Mutating a nanobody against cytidine deaminase

The surface this nanobody covered on cytidine deaminase was made up of the N-terminal helix, neighbouring strands and a short loop. It offered hydrophobic side chains, exposed backbone and several charged residues. All structures and changes in binding here came from computation, and none was measured.

Target sequence: MVKLIDLAFNVMKNAHAPYSGFKVGAVLICNDGRVFTGCNVENASYGLSICAERVAVFKAISEGYKDFEFLVLVSDSNEPCFPCGACRQVLWEFNPDLKIILSNKRRETEEFGLRGLLPRAFFSQKKDSAFFGS

Starting nanobody: EVQLVESGGGVVQPGGSLRLSCAASGFTIDDYFMYWYRQAAGIERELIASIFGEDYRKYVKSVKGRFTISRDNSENTMYLQMNSLRAEDTGLYYCATAEIDVVTGEVTHHWGQGTLVTVSS

Predicted starting complex, target first:
Amino acid sequence: MVKLIDLAFNVMKNAHAPYSGFKVGAVLICNDGRVFTGCNVENASYGLSICAERVAVFKAISEGYKDFEFLVLVSDSNEPCFPCGACRQVLWEFNPDLKIILSNKRRETEEFGLRGLLPRAFFSQKKDSAFFGS
Amino acid sequence: EVQLVESGGGVVQPGGSLRLSCAASGFTIDDYFMYWYRQAAGIERELIASIFGEDYRKYVKSVKGRFTISRDNSENTMYLQMNSLRAEDTGLYYCATAEIDVVTGEVTHHWGQGTLVTVSS
């Protein structure tokens, strides 16, 4: 746990966050222990900004790895950084039961299952067109 | 030097039980993801269970409910309790770990030599 949090803080230092000042680091762990990192990359047009966790996911996918088991998110704030709704949906695509550890800059940690953060997920018609309920 | 040594394999009848051990040296198992893999004849190794920290335990569907992964940090040893064994559980069982460099993010995999489990009537 501590080593993963340290790695996330190390990658967070590379974040490009001139508009919010809020830096986030992410460590994504696959089922076999492979690791992909990310940090947030903001844009003046906020719709073009990319979250740390999505950077990590996109790196993993582009290298052929999609079996995600564990995500560590850290921030340079005393307040925890939860994945936004869009990022929750992106993560849900690969593992609805993804374990997520959040850490603030004081290394105070919280653990969640993604299913608890996004109890109703959007499914594309190409994958599964069945309507779902709670 | 990182070393993993499996033991506890043997011959057992269907429905029987075995407990495998993985003694680790050169690192502290509490800091790492630890894994059990198995390999049947003519098949690629398959991940069957993983453990990390106090609460993370994961199993593949074919062993869930029958196998239990655990560890003893004072002995630096991981275990696999295998119950309700079936003929299809026959194979060579490996323990493994993924060592993560916290500065670079580089991952190095370490493997044991394996312990043979044979389930036959």
């Amino acid at each position: 746990m501590v080593k993963l949090i340290d790695l996330a803080f190390n990658v967070m230092k590379n974040a490009h966050a001139p508009y919010s000042g809020f830096k986030v680091g992410a460590v994504l762990i696959c089922n076999d222990g492979r690791v992909f990192t990310g940090c947030n990359v903001e844009n003046a047009s906020y719709g073009l900004s990319i979250c740390a966790e999505r950077v990590a996911v996109f790196k993993a996918i582009s290298e052929g790895y999609k079996d995600f088991e564990f995500l560590v998110l850290v921030s340079d704030s005393n307040e925890p950084c939860f994945p936004c709704g869009a990022c929750r949906q992106v993560l849900w695509e690969f593992n609805p039961d993804l374990k997520i550890i959040l850490s603030n800059k004081r290394r105070e940690t919280e653990e969640f299952g993604l299913r608890g953060l996004l109890p109703r997920a959007f499914f594309s018609q190409k994958k599964d067109s069945a309507f779902f309920g709670s | 030097e990182v070393q993993l040594v499996e033991s506890g394999g043997g011959v057992v009848q269907p429905g029987g039980s075995l407990r495998l051990s993985c003694a680790a040296s050169g690192f502290t198992i509490d800091d790492y993801f630890m894994y059990w893999y198995r390999q049947a004849a003519g098949i690629e190794r398959e991940l069957i269970a993983s453990i990390f920290g106090e609460d993370y335990r994961k199993y593949v569907k074919s062993v869930k409910g029958r196998f239990t992964i655990s560890r003893d940090n004072s002995e630096n040893t991981m275990y696999l309790q295998m119950n309700s064994l079936r003929a299809e559980d026959t194979g060579l069982y490996y323990c493994a770990t993924a060592e993560i460099d916290v500065v670079t993010g580089e991952v190095t995999h370490h493997w044991g030599q394996g312990t043979l489990v044979t389930v036959s009537s």

Numbering runs sequentially along each chain, with no antibody scheme. Each step mutated the parent, meaning the best nanobody so far.

Step 1 combined Asp31Met in CDR1 with Phe52Tyr in CDR2. Asp31 had no steady contact, while Phe52 lay against target Met1, Leu4 and Phe70. The predicted consequence for complex formation was a loss. No reliable pose emerged, but a hydroxyl may have suited that greasy patch poorly.

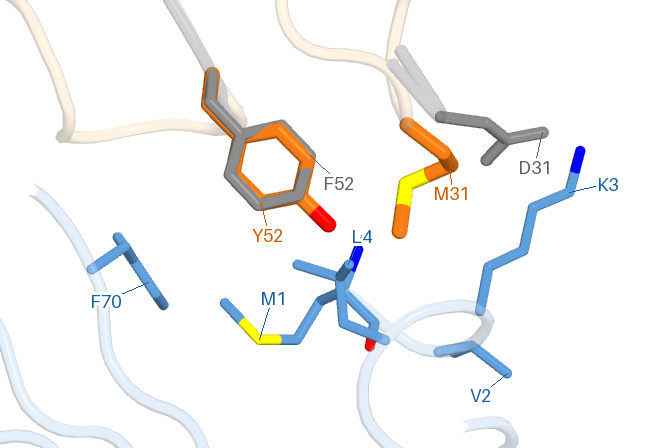
Phe52Tyr and Asp31Met near target Met1, Leu4 and Phe70, with old side chains gray, new ones orange and target residues blue. Throughout, dashed lines are the polar contacts of just the one model drawn; a bond that most other predictions lack is treated as absent in the text.

Step 2 was His109Tyr in CDR3, where histidine hydrogen-bonded to the backbone of target Asp32. Compared with the parent, the mutant gained predicted affinity and was kept. Tyrosine retained that bond, added another to the target's Arg34 backbone and rested against Asp32, probably thanks to its longer reach.

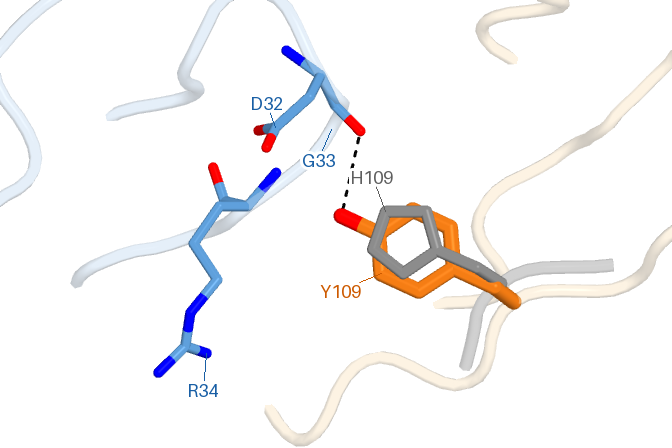
His109Tyr beside target Asp32, Gly33 and Arg34.

Step 3 paired Tyr32Trp with Tyr109Thr. Tyr32 touched and hydrogen-bonded to target Lys3, and Tyr109 held the loop backbone. The pair seemed to hurt modelled binding. The pose was uncertain, though threonine was plausibly too short to replace tyrosine's bonds.

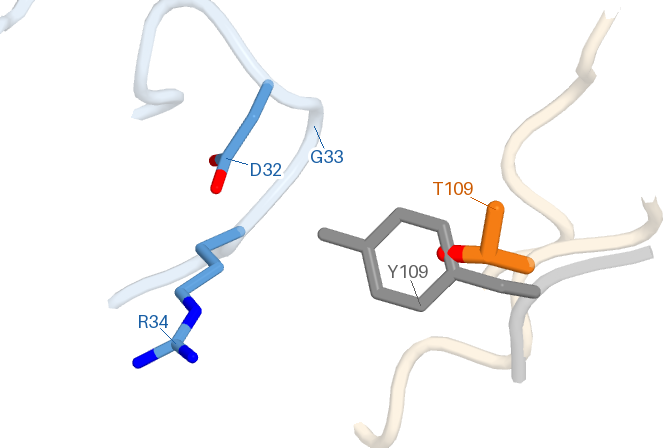
Tyr109Thr beside target Asp32, Gly33 and Arg34.

Step 4 made Val102Asn and Tyr109Gly. Val102 touched target Lys3 and Asp6 and bonded through its backbone to Asn10, while Tyr109 bonded to target Asp32 and Arg34. The computed result was a large loss of binding. There was no dependable pose, but glycine could supply none of tyrosine's side-chain contacts.

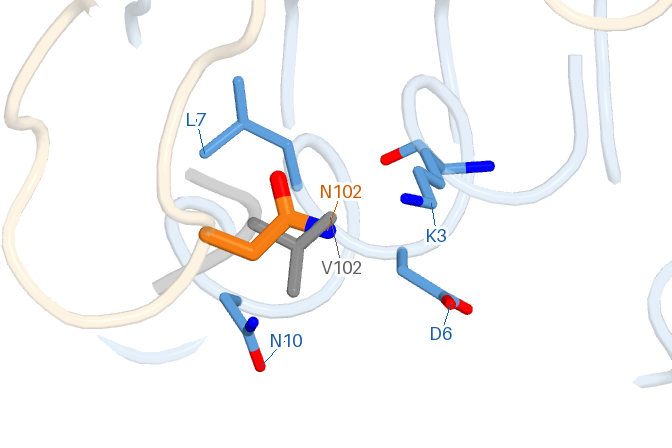
Val102Asn with target Lys3, Asp6, Leu7 and Asn10.

Step 5 combined Tyr56Phe and Ala98Lys. Tyr56 hydrogen-bonded to target Glu69 and leaned on it and Phe70; Ala98 grazed target Gly33. Predicted affinity fell far below the parent's. With no trustworthy pose, a missing hydroxyl and a crowded lysine were both possible causes.

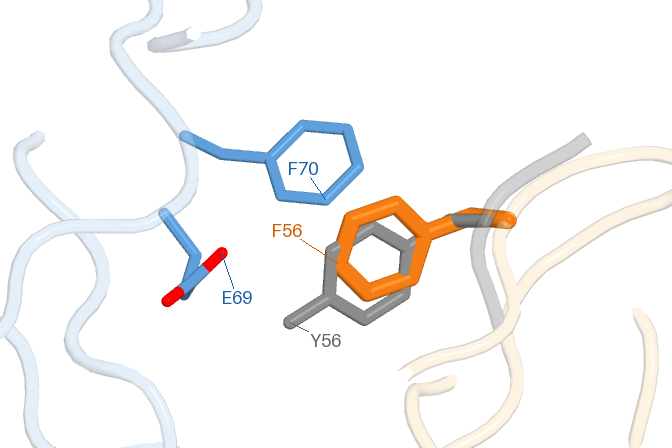
Tyr56Phe with target Glu69 and Phe70.

Step 6 was Tyr35His alone. This CDR1 tyrosine sat against target Asp32 and hydrogen-bonded to the Gly33 backbone. The mutation appeared to hurt modelled binding badly. The mutant could not be placed reliably, but the shorter histidine probably failed to reach that backbone.

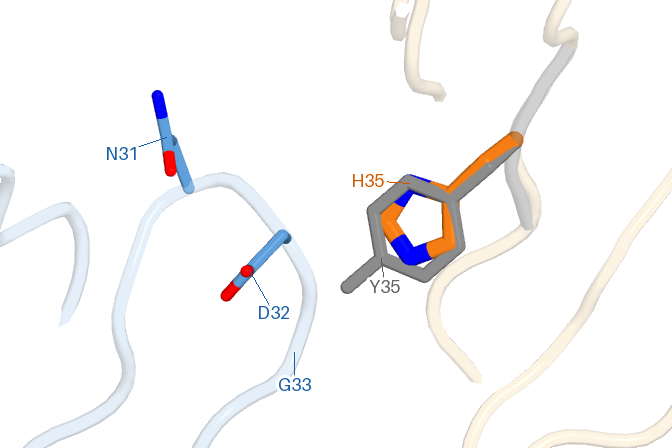
Tyr35His with target Asn31, Asp32 and Gly33.

Step 7 joined Asp31Thr to Tyr32Arg. Asp31 brushed target Met1, and Tyr32 bonded to target Lys3. The predicted effect on complex formation was a large loss. The geometry was unresolved, although arginine near that lysine could have been repelled.

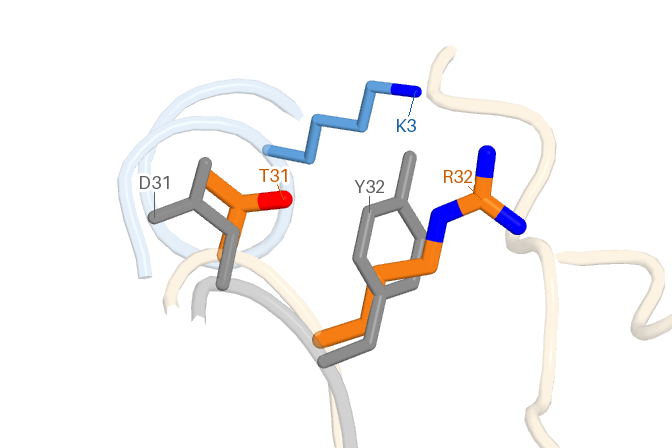
Tyr32Arg and Asp31Thr with target Lys3.

Step 8, Thr104Tyr, replaced a CDR3 residue that scarcely reached target Leu7. Relative to the parent, predicted affinity dropped. No firm pose was available to explain why.

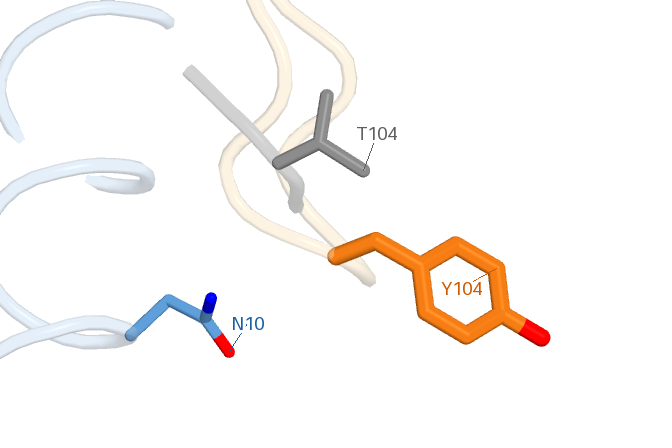
Thr104Tyr with target Asn10.

Step 9 made Gly53Leu and Val102Ser. Gly53 had no steady contact, and Val102 lay against target Lys3 and Asp6. The pair seemed to help modelled binding and was carried forward. Leu53 reached target Met1, while Ser102 kept the contact with target Lys3 and the bond to Asn10 and added a backbone-to-backbone hydrogen bond with Leu7. Binder Tyr32 stopped packing against Lys3. Either new hydrophobic burial or a closer fit to the helix could have been responsible.

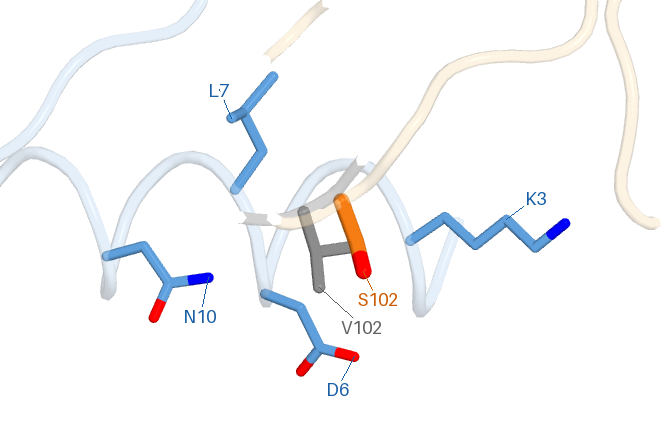
Val102Ser with target Lys3, Asp6, Leu7 and Asn10.

Step 10 introduced Tyr32Arg and Ser102Arg, at two positions contacting target Lys3. The computed consequence was a large loss of binding. No pose was convincing, but two more positive charges near that lysine were a likely liability.

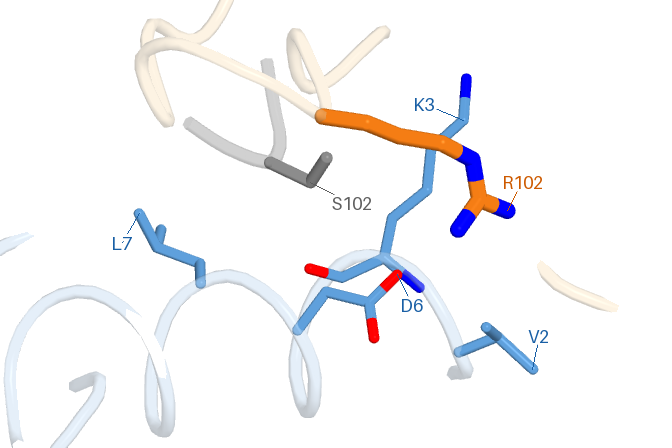
Ser102Arg with target Val2, Lys3, Asp6 and Leu7.

Step 11 combined Tyr32Leu and Glu99Asp. Tyr32 hydrogen-bonded to target Lys3, and Glu99 formed a salt bridge with it. The mutant exceeded the parent in predicted affinity and replaced it. Leu32 only skimmed Lys3, while Asp99 kept the bridge. Binder Phe33 gained contact with target Leu4, and binder Tyr56 moved its hydrogen bond from target Glu69 to Glu111. Binder Asp55 lost a salt bridge to target Lys99 but escaped the like charge of Glu111. The benefit may have come from this wider resettling.

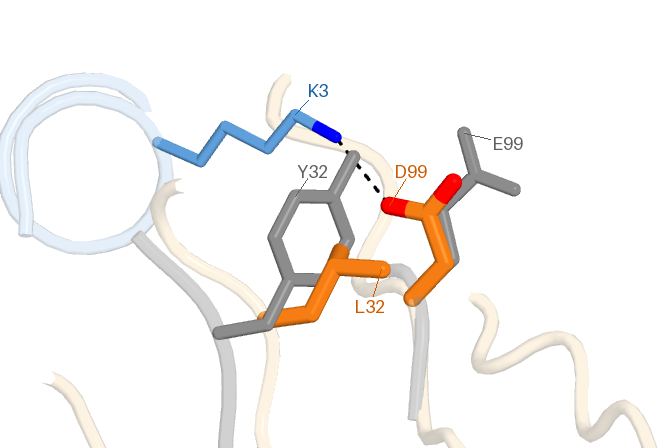
Glu99Asp and Tyr32Leu with target Lys3.

Step 12 paired Asp31Met with Phe52Trp. Asp31 grazed target Met1, and Phe52 covered target Met1, Leu4 and Phe70. The mutations appeared to harm computed binding. Met31 made no steady contact, and Trp52 lay against target Asn31 and Glu69 instead, suggesting that the larger ring did not fit the old site.

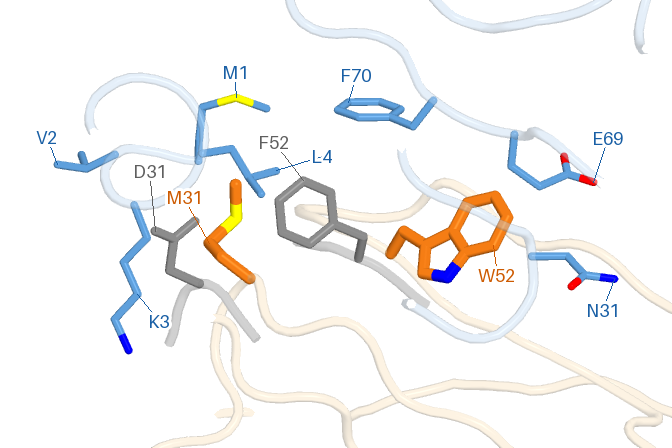
Phe52Trp and Asp31Met with target Met1, Leu4, Asn31, Glu69 and Phe70.

Step 13, Phe52Ala, removed the ring from that same hydrophobic patch. The predicted result for the complex was a loss. Alanine reached only target Phe70, and binder Tyr56 let go of target Glu111. Less buried hydrophobic surface was the likely cost.

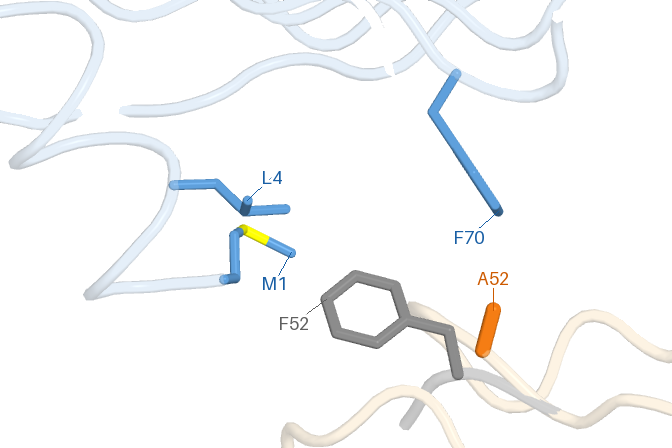
Phe52Ala with target Met1, Leu4 and Phe70.

Step 14 made Asp31Arg and Thr104Tyr, where the old residues lightly touched target Met1 and Leu7, respectively. Against the parent, predicted affinity fell sharply. Arg31 formed a salt bridge with target Glu111 and Tyr104 still only brushed Leu7, while binder Phe52 lost target Met1 and Leu4. The bridge may have come with a poorer overall fit, and Thr104Tyr had already been unfavorable alone.

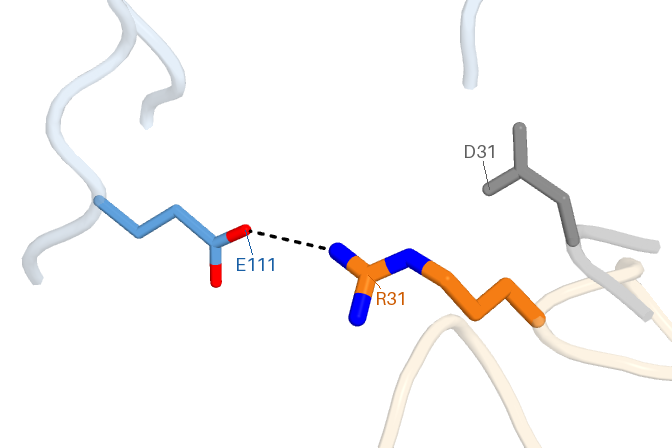
Asp31Arg with target Glu111.

Step 15 combined Met34Leu and Val107Thr. Met34 had no steady contact, and Val107 rested on target Val35. The pair seemed to help modelled binding and entered the parent. Leu34 stayed out of the interface, while Thr107 hydrogen-bonded to the backbone of target Gly33. Binder Phe33 also met Gly33, binder Tyr35 bonded to the target's Asn31 backbone, and binder Phe52 traded Met1 and Leu4 for Asn31. A fuller grip on the loop probably outweighed the lost contacts, which included binder Tyr56's bond to target Glu111.

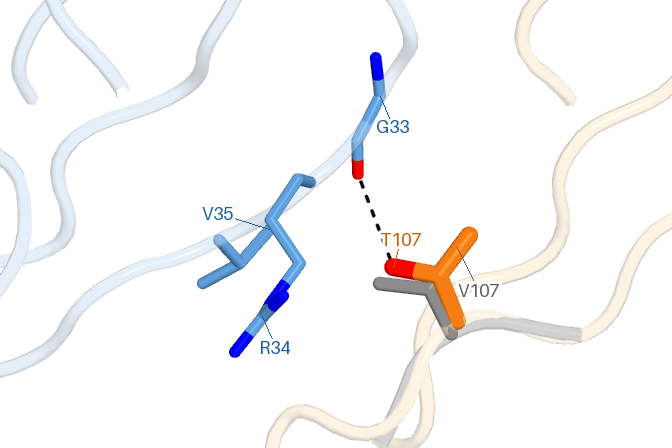
Val107Thr with target Gly33, Arg34 and Val35.

Step 16 was Gly105Tyr, at a glycine only just touching target Leu7 and Val35. The computed effect on complex formation was a large loss. Tyrosine lay against target Leu7 and Thr37, but binder Ile100 lost target Leu4. The CDR3 loop may have needed glycine's small size or flexibility.

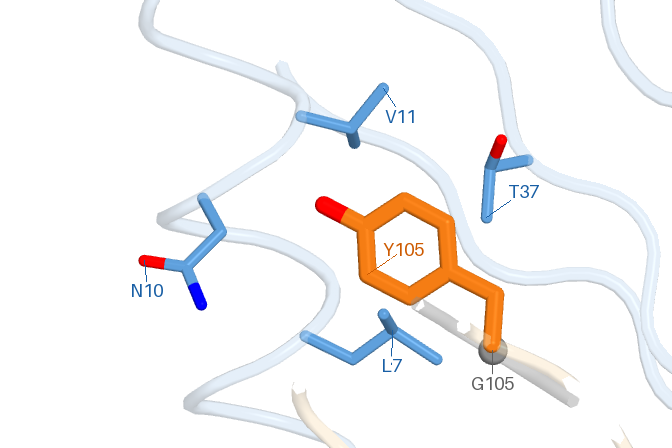
Gly105Tyr with target Leu7, Asn10, Val11 and Thr37.

Step 17 made Leu53Gly and Ser102Thr. Leu53 covered target Met1 and Phe70, while Ser102 touched target Lys3 and shared a backbone bond with Leu7. Predicted affinity was lower than the parent's. Gly53 made no steady contact, and Thr102 behaved like the earlier valine, contacting target Lys3, Asp6 and Asn10 without the Leu7 bond. Several loop contacts from step 15 also vanished. Lost leucine packing or a branched residue at 102 could have been to blame.

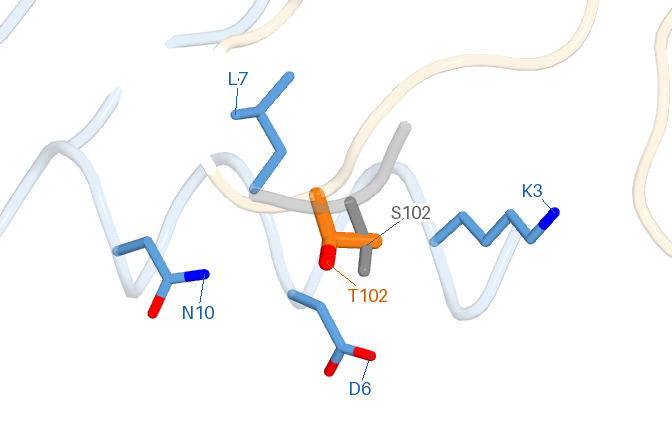
Ser102Thr with target Lys3, Asp6, Leu7 and Asn10.

Step 18 paired Val103Ser with Thr107Asn. Val103 skimmed target Leu7 and Asn10, and Thr107 bonded to target Gly33. The pair appeared to hurt modelled binding. Both new residues kept those contacts, so the cause was unclear, though binder Tyr35 lost its bond to target Asn31.

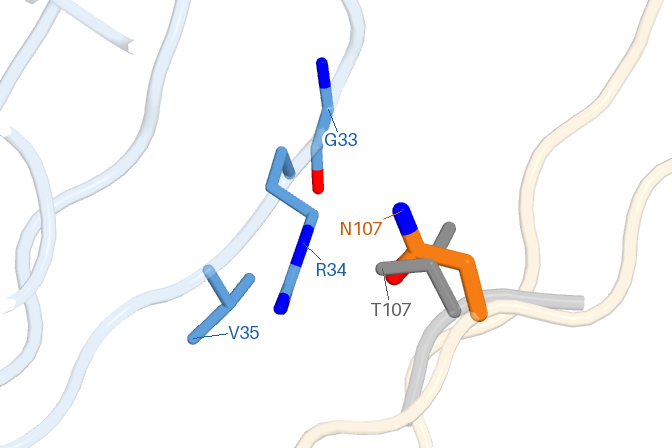
Thr107Asn with target Gly33, Arg34 and Val35.

The best design was the one from step 15, carrying Tyr32Leu, Met34Leu, Gly53Leu, Glu99Asp, Val102Ser, Val107Thr and His109Tyr. It was predicted to bind far better than the start, with a confidently modelled interface.

Final nanobody: EVQLVESGGGVVQPGGSLRLSCAASGFTIDDLFLYWYRQAAGIERELIASIFLEDYRKYVKSVKGRFTISRDNSENTMYLQMNSLRAEDTGLYYCATADIDSVTGETTYHWGQGTLVTVSS

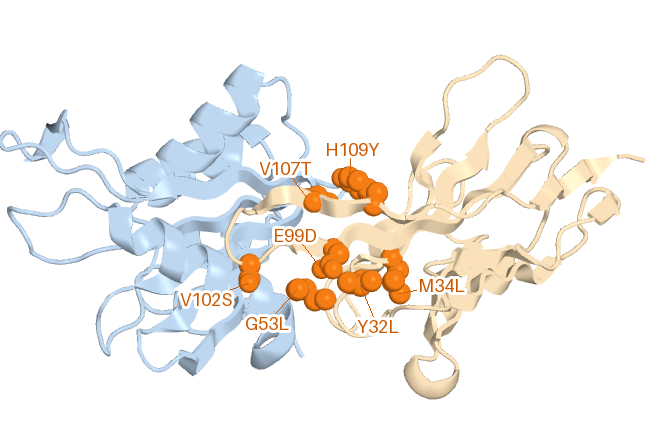
The final complex, with the target pale blue, the nanobody pale orange and the mutated side chains as orange spheres.

Overall, the predictions favored a binder that hydrogen-bonded to the target backbone from Asn31 to Gly33, using hydroxyl-bearing Tyr35, Thr107 and Tyr109. Both tyrosines were supported by single mutations. They also favored hydrophobic cover from binder Phe33, Phe52, Leu53 and Tyr56 around target Phe70, and from binder Ile100 over target Leu4 and Val35. Along the helix, the preferred design had an acid at binder position 99 facing target Lys3, and a small serine at 102 whose backbone met target Leu7, although both positions changed only in paired mutations.

The predictions argued against shortening binder residue 35 or 109, replacing the phenylalanine at 52, and putting a bulky ring at 104 or 105. Less directly, they also disfavored arginine near target Lys3. An added contact was no guarantee of better predicted binding when existing packing was lost with it.